Engineer: The target is a ParA-like partition protein from Pseudomonadota: MKVIAAYSHKGGTGKTTTLMMLANAIEARGQTALLVDCDPQQNFAMYRRNSQGEGFDYWSDRMDVIYLDFEGTTVRQLEEALLAADESGKYDYALLNLAGADHPFNRLALRYAELTLVPFKPAATELAELTPALNVLKELEQESEVGQVRVLFTMMRSKLSAAQVLYKEAAEQQYPVMQTHIKETALFADLVMRGLLARTIEGEEPHAQGLRKTEIGRMKEALADCMGLLEEVNGIIGSEQ

The starting design is a 73-residue minibinder: DFDDDLDDDEKEKLKEELGIDDDELEHQIDASRVLRSTSPEEIARKSRLRRRVVRHKKVMVARMARELERIRR

Here is the predicted structure of the unmutated complex.
């Protein structure tokens, strides 16, 4: 089982969107994942709940959701849960949606992740939140082996201001950066609010007309972006033998 | 070594020196027991997650053993 975490100092950085992109790619490839909510917001549980309703079910039996509250779960219980999931042989991946905090739970999760994605929007206010998250990862690396760490640029427009270029370059000097960028985190969230992309496309494309047909086209483009992200993730993890 | 008879004073000093709580300390003590019961050949046949868990436990146990030696001097 491949363990991937998303980590940041605060909420709203694109952690859940990043992991949902991976979940969509994994599902579309016919693979399985354990989606782990690590804070009371339970964003994975929300997406699953919204994907199932009267007359539709656009979730997947390949995607299981569990809740391990970072304040209520001991480090031993976290380890036992991950090892039990791995030993079951059911899951190709575990995706850890970590709380935006420095906590013993998160520190252990980050050690067991083969890859940690640190979402970053290149803006002045976001740089102040990136540094604490990267410092936690640097501290862990000094004490023991950690997996791969990548900064993931989010909300990337085609044209950056001079200040945004400086913030991007500052991040690139501290840690390796993903080649894949996330352009429209809010738009992606809207596309997956009521189902996994491949499931929705399959269920609705035969009947789609007008604006819905255009939206299905956007879902196909978003799914291609998800596949590109997972391909890069697998390339990084495959180099860690 | 420290599997056996950590007294309450030693536990408090370890927690302070390592910057860890009771839950993390008990997790590290249990890691020592797991490592003693697991052969290198058995570990090599385990999953990628299990191998990562074992590598981390080896480092935690070694760090804790060094601090305990310093405390007992």
């Amino acid at each position: 089982m491949k363990v991937i975490a998303a980590y940041s100092h605060k909420g709203g950085t694109g952690k859940t969107t990043t992991l949902m992109m991976l979940a969509n790619a994994i599902e579309a490839r016919g693979q399985t994942a354990l989606l782990v909510d690590c804070d009371p917001q339970q964003n994975f549980a929300m997406y699953r709940r919204n994907s199932q309703g009267e007359g539709f079910d656009y979730w997947s039996d390949r995607m299981d959701v569990i809740y391990l509250d970072f304040e209520g779960t001991t480090v031993r219980q976290l380890e036992e849960a991950l090892l039990a999931a791995d030993e079951s042989g059911k899951y190709d991946y575990a995706l850890l949606n970590l709380a935006g905090a420095d906590h013993p739970f998160n520190r252990l999760a980050l050690r067991y992740a083969e890859l940690t994605l640190v979402p970053f929007k290149p803006a002045a206010t976001e740089l102040a939140e990136l540094t604490p998250a990267l410092n936690v990862l640097k501290e862990l690396e000094q004490e023991s082996e950690v997996g791969q760490v990548r900064v993931l640029f989010t909300m990337m427009r085609s044209k950056l201001s001079a200040a945004q270029v400086l913030y991007k370059e500052a991040a690139e000097q501290q840690y390796p950066v993903m080649q894949t960028h996330i352009k429209e985190t809010a738009l992606f969230a809207d596309l997956v609010m009521r189902g996994l992309l491949a499931r929705t496309i399959e269920g609705e494309e035969p009947h789609a007309q007008g604006l819905r047909k255009t939206e299905i086209g956007r879902m196909k483009e978003a799914l291609a972006d998800c596949m590109g992200l997972l391909e890069e993730v697998n390339g990084i993890i495959g180099s860690e033998q | 070594d420290f599997d056996d008879d950590l007294d309450d004073d030693e536990k408090e000093k370890l927690k302070e020196e390592l910057g860890i709580d009771d839950d993390e300390l008990e997790h590290q003590i249990d890691a020592s027991r797991v490592l003693r019961s697991t052969s290198p050949e058995e570990i090599a046949r385990k999953s990628r997650l299990r191998r990562r868990v074992v590598r981390h436990k080896k480092v935690m146990v070694a760090r804790m053993a060094r601090e305990l030696e310093r405390i007992r001097r």

How does it sit?

Analyst: All structures and binding effects here are computed predictions, not experimental findings. The binder's second helix lies against target Val75, Arg76 and Glu79. Its fourth helix crosses a hydrophobic patch around target Leu82, Leu83 and Tyr112, with arginines reaching the surrounding glutamates. This design is the baseline until a variant betters it.

Engineer: Tell me whether Asp30Trp with Ser47Tyr affects binding.

Analyst: It seems to: predicted binding weakens sharply. Binder Asp30 makes a salt bridge with target Arg76, and loop residue Ser47 hydrogen-bonds to target Asp86. With bulky rings replacing both, no reliable pose emerges, and neither swap can be singled out.

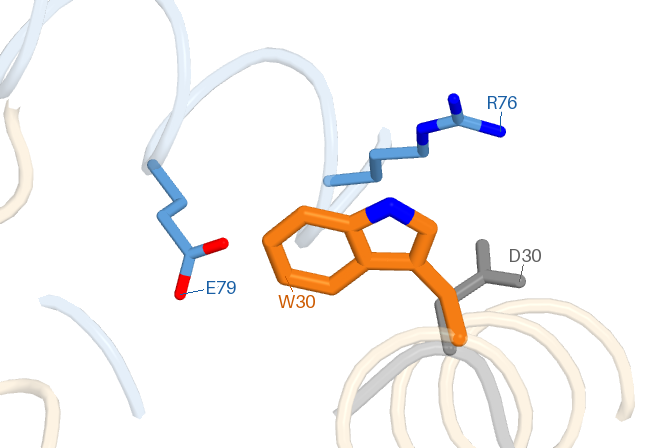
Asp30Trp laid onto the earlier pose near target Arg76 and Glu79, with the old side chain gray, the new one orange and target residues blue. Only one of the repeated predictions is pictured each time, with dashes for its possible hydrogen bonds; the text goes by what most predictions agree on, which may be fewer bonds.

Engineer: Does Leu49Phe improve binding?

Analyst: No, the prediction is roughly neutral. From the fourth helix, leucine nestles against target Val3, Leu82, Leu83 and Asp86. Phenylalanine keeps those neighbours and adds Tyr112, so either hydrophobic shape appears to serve. Leucine stays.

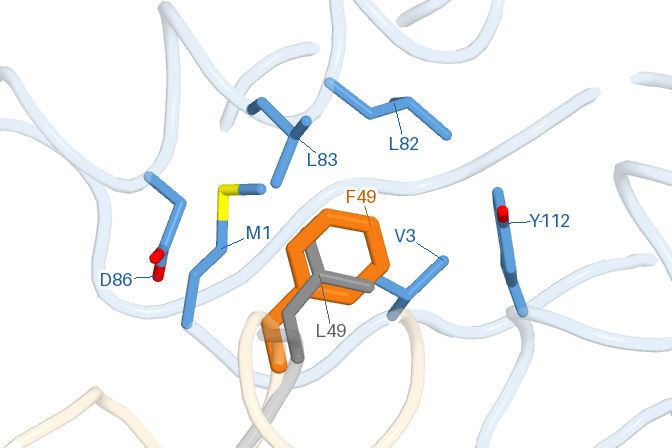
Leu49Phe among target Val3, Leu82, Leu83, Asp86 and Tyr112.

Engineer: Characterise the outcome of Val53Leu.

Analyst: Severely impaired binding is predicted. Valine sits against target Leu83 and Tyr112, whereas the leucine variant has no dependable pose. The space may be too tight for a longer side chain.

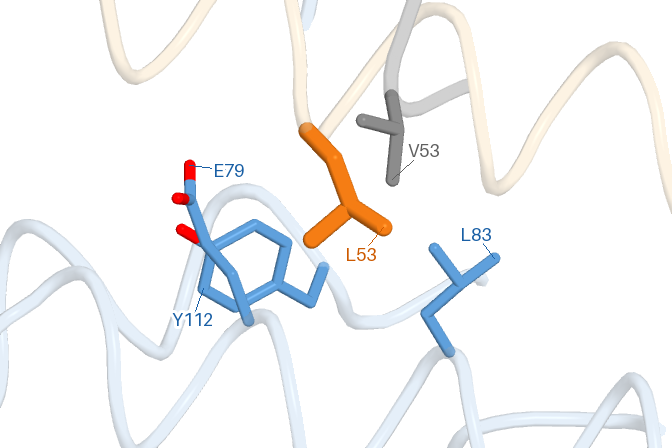
Val53Leu near target Glu79, Leu83 and Tyr112.

Engineer: Estimate whether Lys57Tyr improves, impairs or maintains binding.

Analyst: It likely improves it, by the prediction. Lysine on the fourth helix forms a salt bridge with target Glu79. Tyrosine both hydrogen-bonds to that glutamate and rests against it, which may be worth more than an exposed, flexible charge pair. This becomes the baseline.

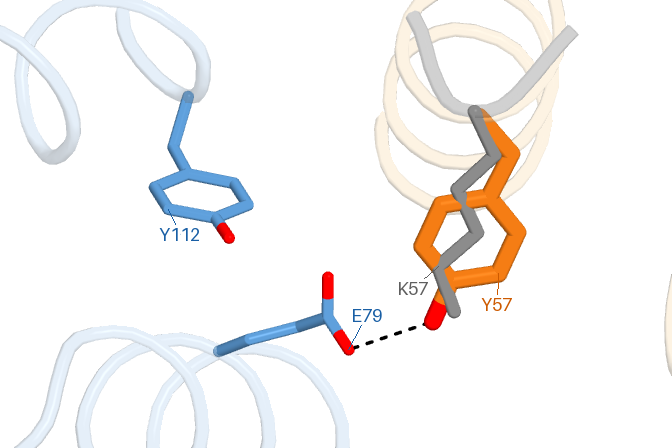
Lys57Tyr beside target Glu79 and Tyr112.

Engineer: Weaker or stronger: the binder with Asp5Leu?

Analyst: Neither, as modelled. Position 5 lies in a binder loop, and neither residue makes lasting contact with the target.

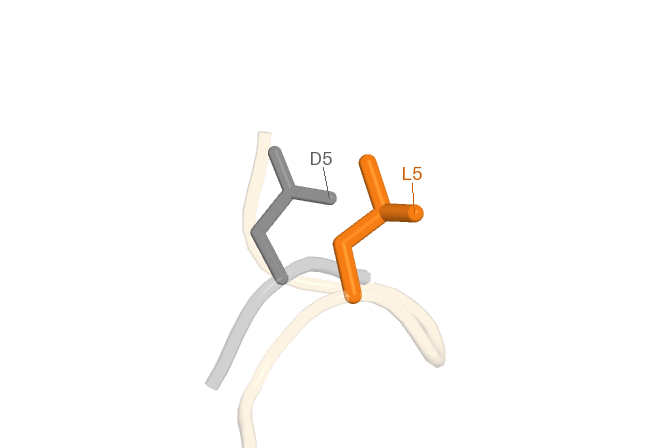
Asp5Leu, with no target residue close enough to draw.

Engineer: Tell me whether Arg66Tyr affects binding.

Analyst: It doesn't appear to in the prediction. This position is on the fourth helix but beyond the interface, and neither side chain steadily engages the target.

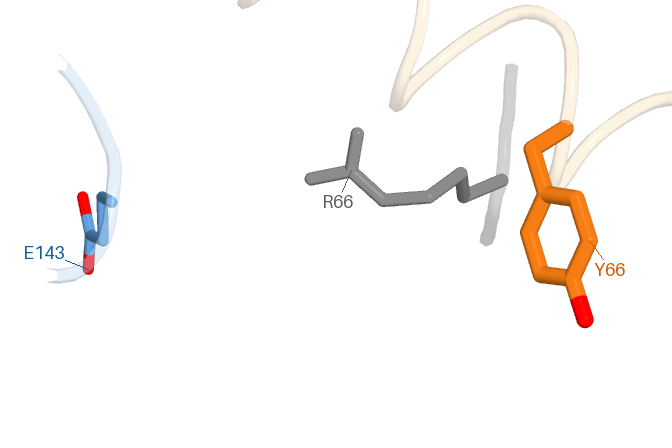
Arg66Tyr with target Glu143.

Engineer: Does Glu26Arg improve binding?

Analyst: No, computed binding is about the same. Both residues only graze target Arg76 from the second helix, which may be why reversing the charge matters so little.

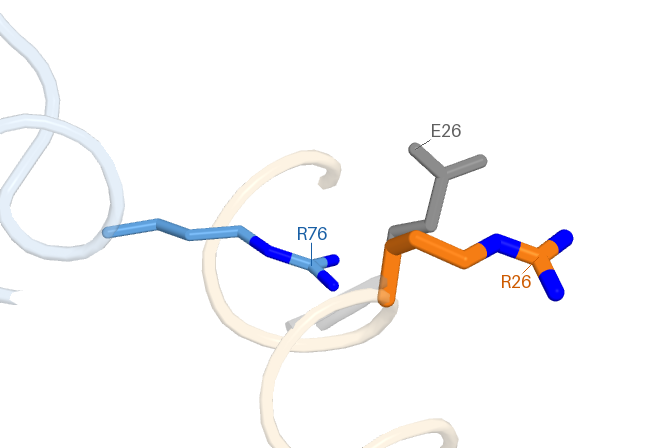
Glu26Arg near target Arg76.

Engineer: Characterise the outcome of His27Phe with His56Thr.

Analyst: Improved binding is predicted. On the second helix, Phe27 gives up histidine's hydrogen bond to target Glu79 but spreads across Val75, Arg76, Glu79 and Leu108, a surface whose nonpolar parts plausibly suit the ring. On the fourth, Thr56 drops hydrogen bonds to target Arg111 and Glu145 and tucks against Arg111 and Tyr112. Binder Arg52 also gains hydrogen bonds to the backbone of target Arg111 and Ala113. The credit can't be divided, and both swaps join the baseline.

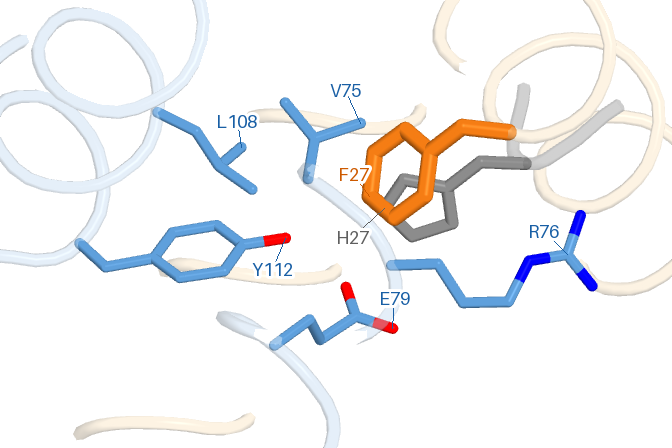
His27Phe among target Val75, Arg76, Glu79, Leu108 and Tyr112.

Engineer: Estimate the effect of Arg50Gln with Arg55Ala.

Analyst: It likely impairs binding, according to the model. These fourth-helix arginines form salt bridges with target Glu87 and Glu145 respectively, and Arg50 also leans on target Leu83. Glutamine merely brushes the surface and alanine loses touch. Losing charge pairs probably hurts, though either swap could dominate.

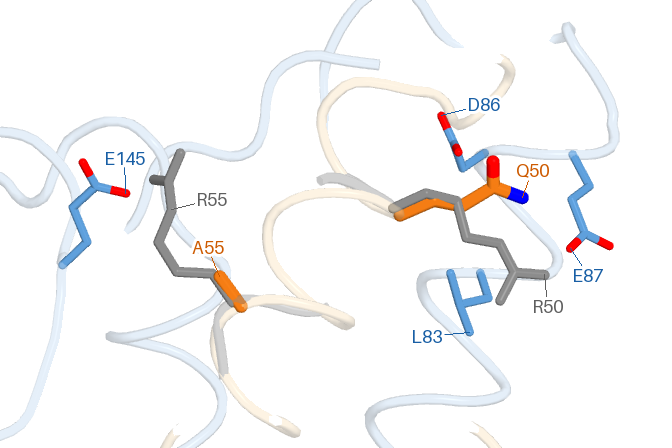
Arg50Gln and Arg55Ala with target Leu83, Asp86, Glu87 and Glu145.

Engineer: Weaker or stronger: the binder with Thr56Leu?

Analyst: Predicted weaker. Leucine keeps threonine's contacts with target Arg111 and Tyr112 and reaches Glu145. But binder Glu24, Phe27 and Leu49 lose touch with target Pro104, Leu108 and Tyr112 respectively. The extra bulk may prop the surfaces apart.

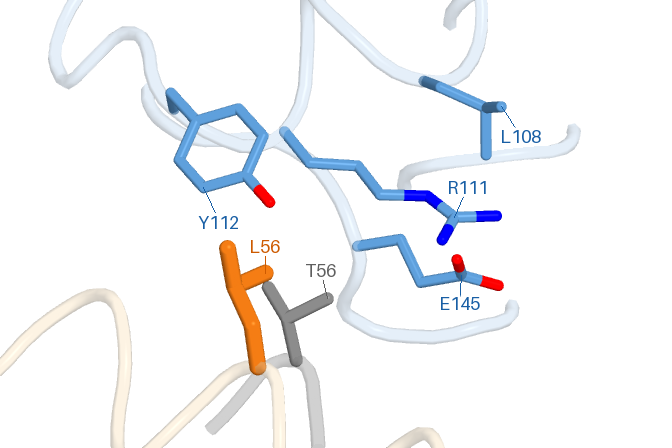
Thr56Leu near target Leu108, Arg111, Tyr112 and Glu145.

Engineer: Tell me whether Arg48Asn with Val59His affects binding.

Analyst: It doesn't appear to shift the prediction. Asn48 trades a salt bridge with target Glu114 for a hydrogen bond. Further along the fourth helix, His59 keeps valine's contacts with target Glu143 and Ser144 and adds hydrogen bonds to Glu143, while binder Arg52 loses its bonds to the target backbone. Gains and losses may cancel.

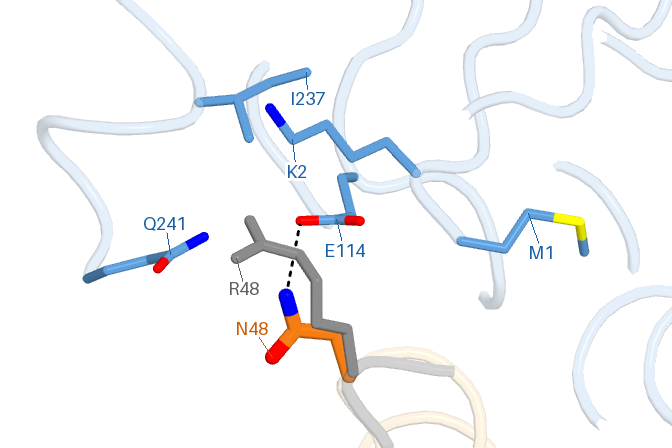
Arg48Asn near target Lys2, Glu114 and Gln241.

Engineer: Does Leu49Tyr improve binding?

Analyst: No, it makes predicted binding far worse. Tyrosine still meets target Leu82, Asp86 and Tyr112, but exchanges Leu83 for Val3, and binder Tyr57 stops resting against target Glu79. Since phenylalanine is tolerated in the starting design, the likely trouble is the hydroxyl, which is costly to bury among hydrophobic residues.

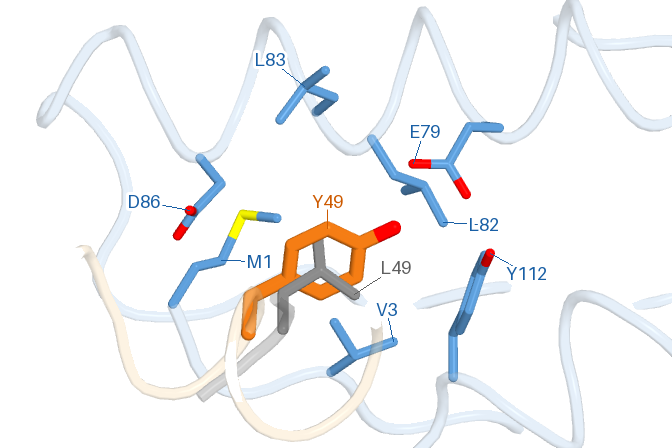
Leu49Tyr among target Val3, Leu82, Leu83, Asp86 and Tyr112.

Engineer: Characterise the outcome of Thr56Glu with Val59Tyr.

Analyst: Impaired binding is expected. Glu56 adds a salt bridge with target Arg111 and a hydrogen bond to Ser144, and Tyr59 bonds to the backbone of target Glu143. Yet binder Arg52 loses its bond to target Ala113. Crowding at 56 would fit the leucine result, but Tyr59 could also contribute.

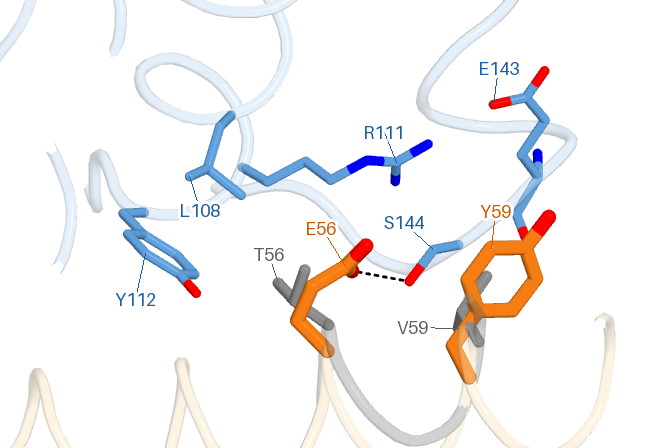
Thr56Glu and Val59Tyr with target Arg111, Tyr112, Glu143 and Ser144.

Engineer: Estimate the effect of Glu24Ile.

Analyst: It likely maintains binding, as computed. Both side chains touch target Pro104 from the second helix, and a more hydrophobic contact there brings no evident benefit.

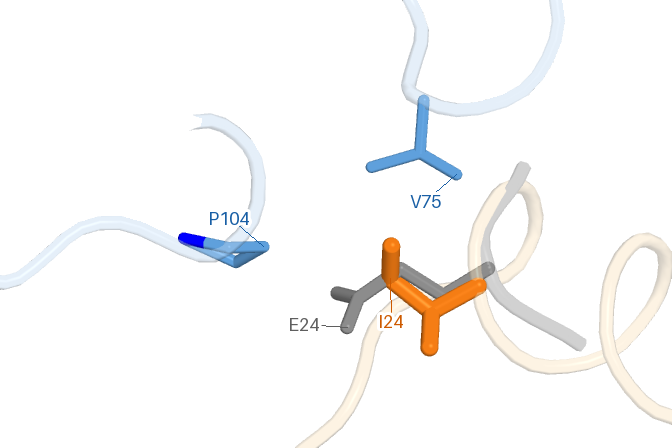
Glu24Ile near target Val75 and Pro104.

Engineer: Weaker or stronger: the binder with Glu24Gln and Arg52Glu?

Analyst: Much weaker, in the prediction. Gln24 leaves target Pro104. Glu52 forms a salt bridge with target Arg111 but loses arginine's hold on Ala113 and Glu114. The binder shifts, and its Phe27 slips off target Glu79 and Leu108. Because position 24 tolerates isoleucine, the charge reversal is the likelier cause, though it isn't isolated.

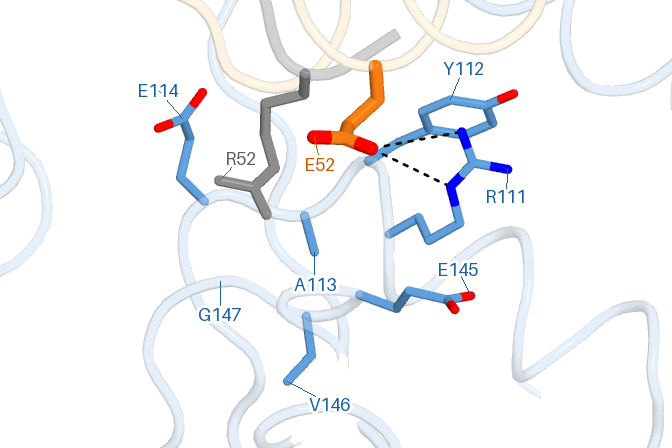
Arg52Glu near target Arg111, Tyr112, Ala113 and Glu114.

Engineer: Tell me whether Glu26Tyr with Ser47Asn affects binding.

Analyst: It seems to: modelled binding weakens greatly. Tyr26 still just skims target Arg76, and Asn47 retains the hydrogen bond to target Asp86. Binder Arg48 and Arg52 lose contacts with target Lys2 and Ala113, but similar losses are tolerated elsewhere, so the contacts don't explain this drop.

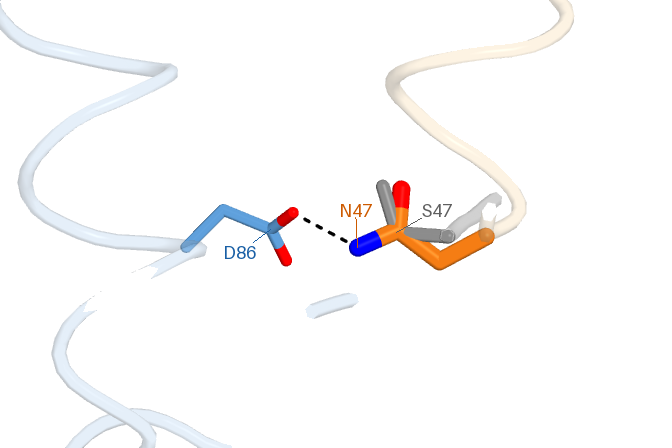
Ser47Asn beside target Asp86.

Engineer: Does Arg48Leu improve binding?

Analyst: No, it's predicted to be roughly neutral. Leucine touches target Glu114 without arginine's salt bridge or its reach to Lys2 and Gln241. Binder Arg51 pairs with that glutamate instead, perhaps compensating.

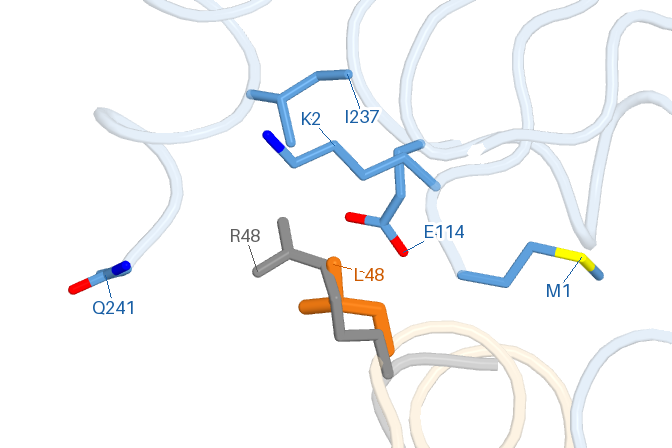
Arg48Leu near target Lys2, Glu114 and Gln241.

Engineer: Characterise the outcome of Phe27Arg with Thr56Gln.

Analyst: The prediction is impaired binding. Arg27 gains a salt bridge with target Glu79 but loses Leu108. Gln56 adds hydrogen bonds to target Ser144 and the Glu145 backbone, while binder Leu49 loses target Tyr112. The new polar links apparently don't repay the lost packing, though the blame can't be apportioned.

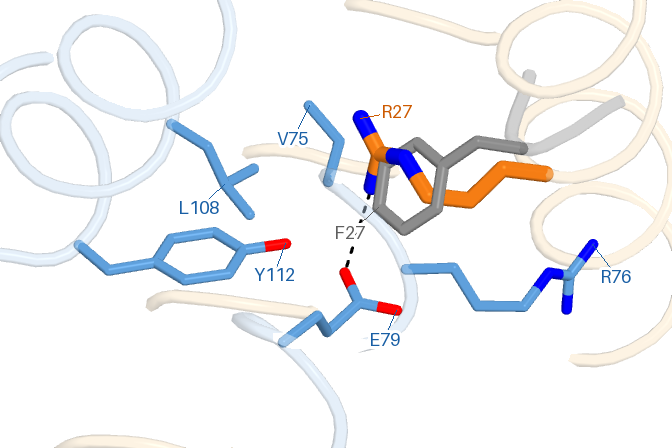
Phe27Arg among target Val75, Arg76, Glu79, Leu108 and Tyr112.

Engineer: Which design comes out best overall?

Analyst: The one carrying His27Phe, His56Thr and Lys57Tyr. It has a confidently modelled interface and is predicted to bind far better than the start.

Its sequence is: DFDDDLDDDEKEKLKEELGIDDDELEFQIDASRVLRSTSPEEIARKSRLRRRVVRTYKVMVARMARELERIRR

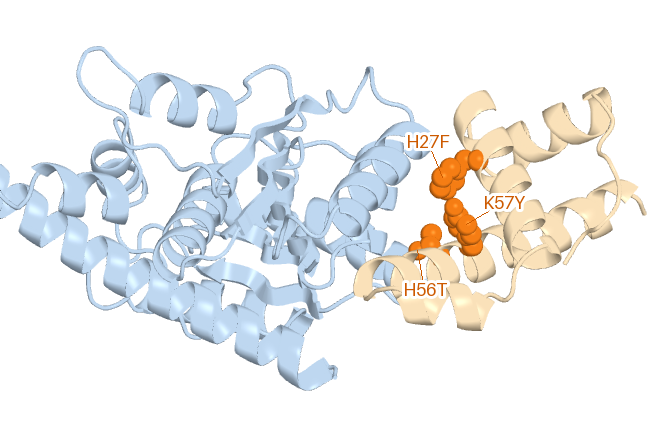
The final complex, with the target pale blue, the binder pale orange and the changed side chains as orange spheres.

Engineer: What does this target want from a binder?

Analyst: The predictions favor a snug core. On the binder, that means phenylalanine at 27 over target Val75 and Leu108, leucine or phenylalanine at 49 by target Leu82 and Leu83, and compact valine at 53 and threonine at 56 against target Tyr112. Tyrosine at 57 suits target Glu79.

Around that core, they favor keeping binder Arg52 against the target backbone, Arg50 and Arg55 facing target glutamates, Asp30 facing target Arg76, and Ser47 at target Asp86, although these are only changed in paired swaps. Binder positions 5, 24, 48 and 66 look more forgiving.

They argue against larger side chains at 53 or 56, a hydroxyl on the ring at 49, and probably a negative charge at 52. An added hydrogen bond or salt bridge is no assurance of better predicted binding, particularly when neighbouring contacts loosen.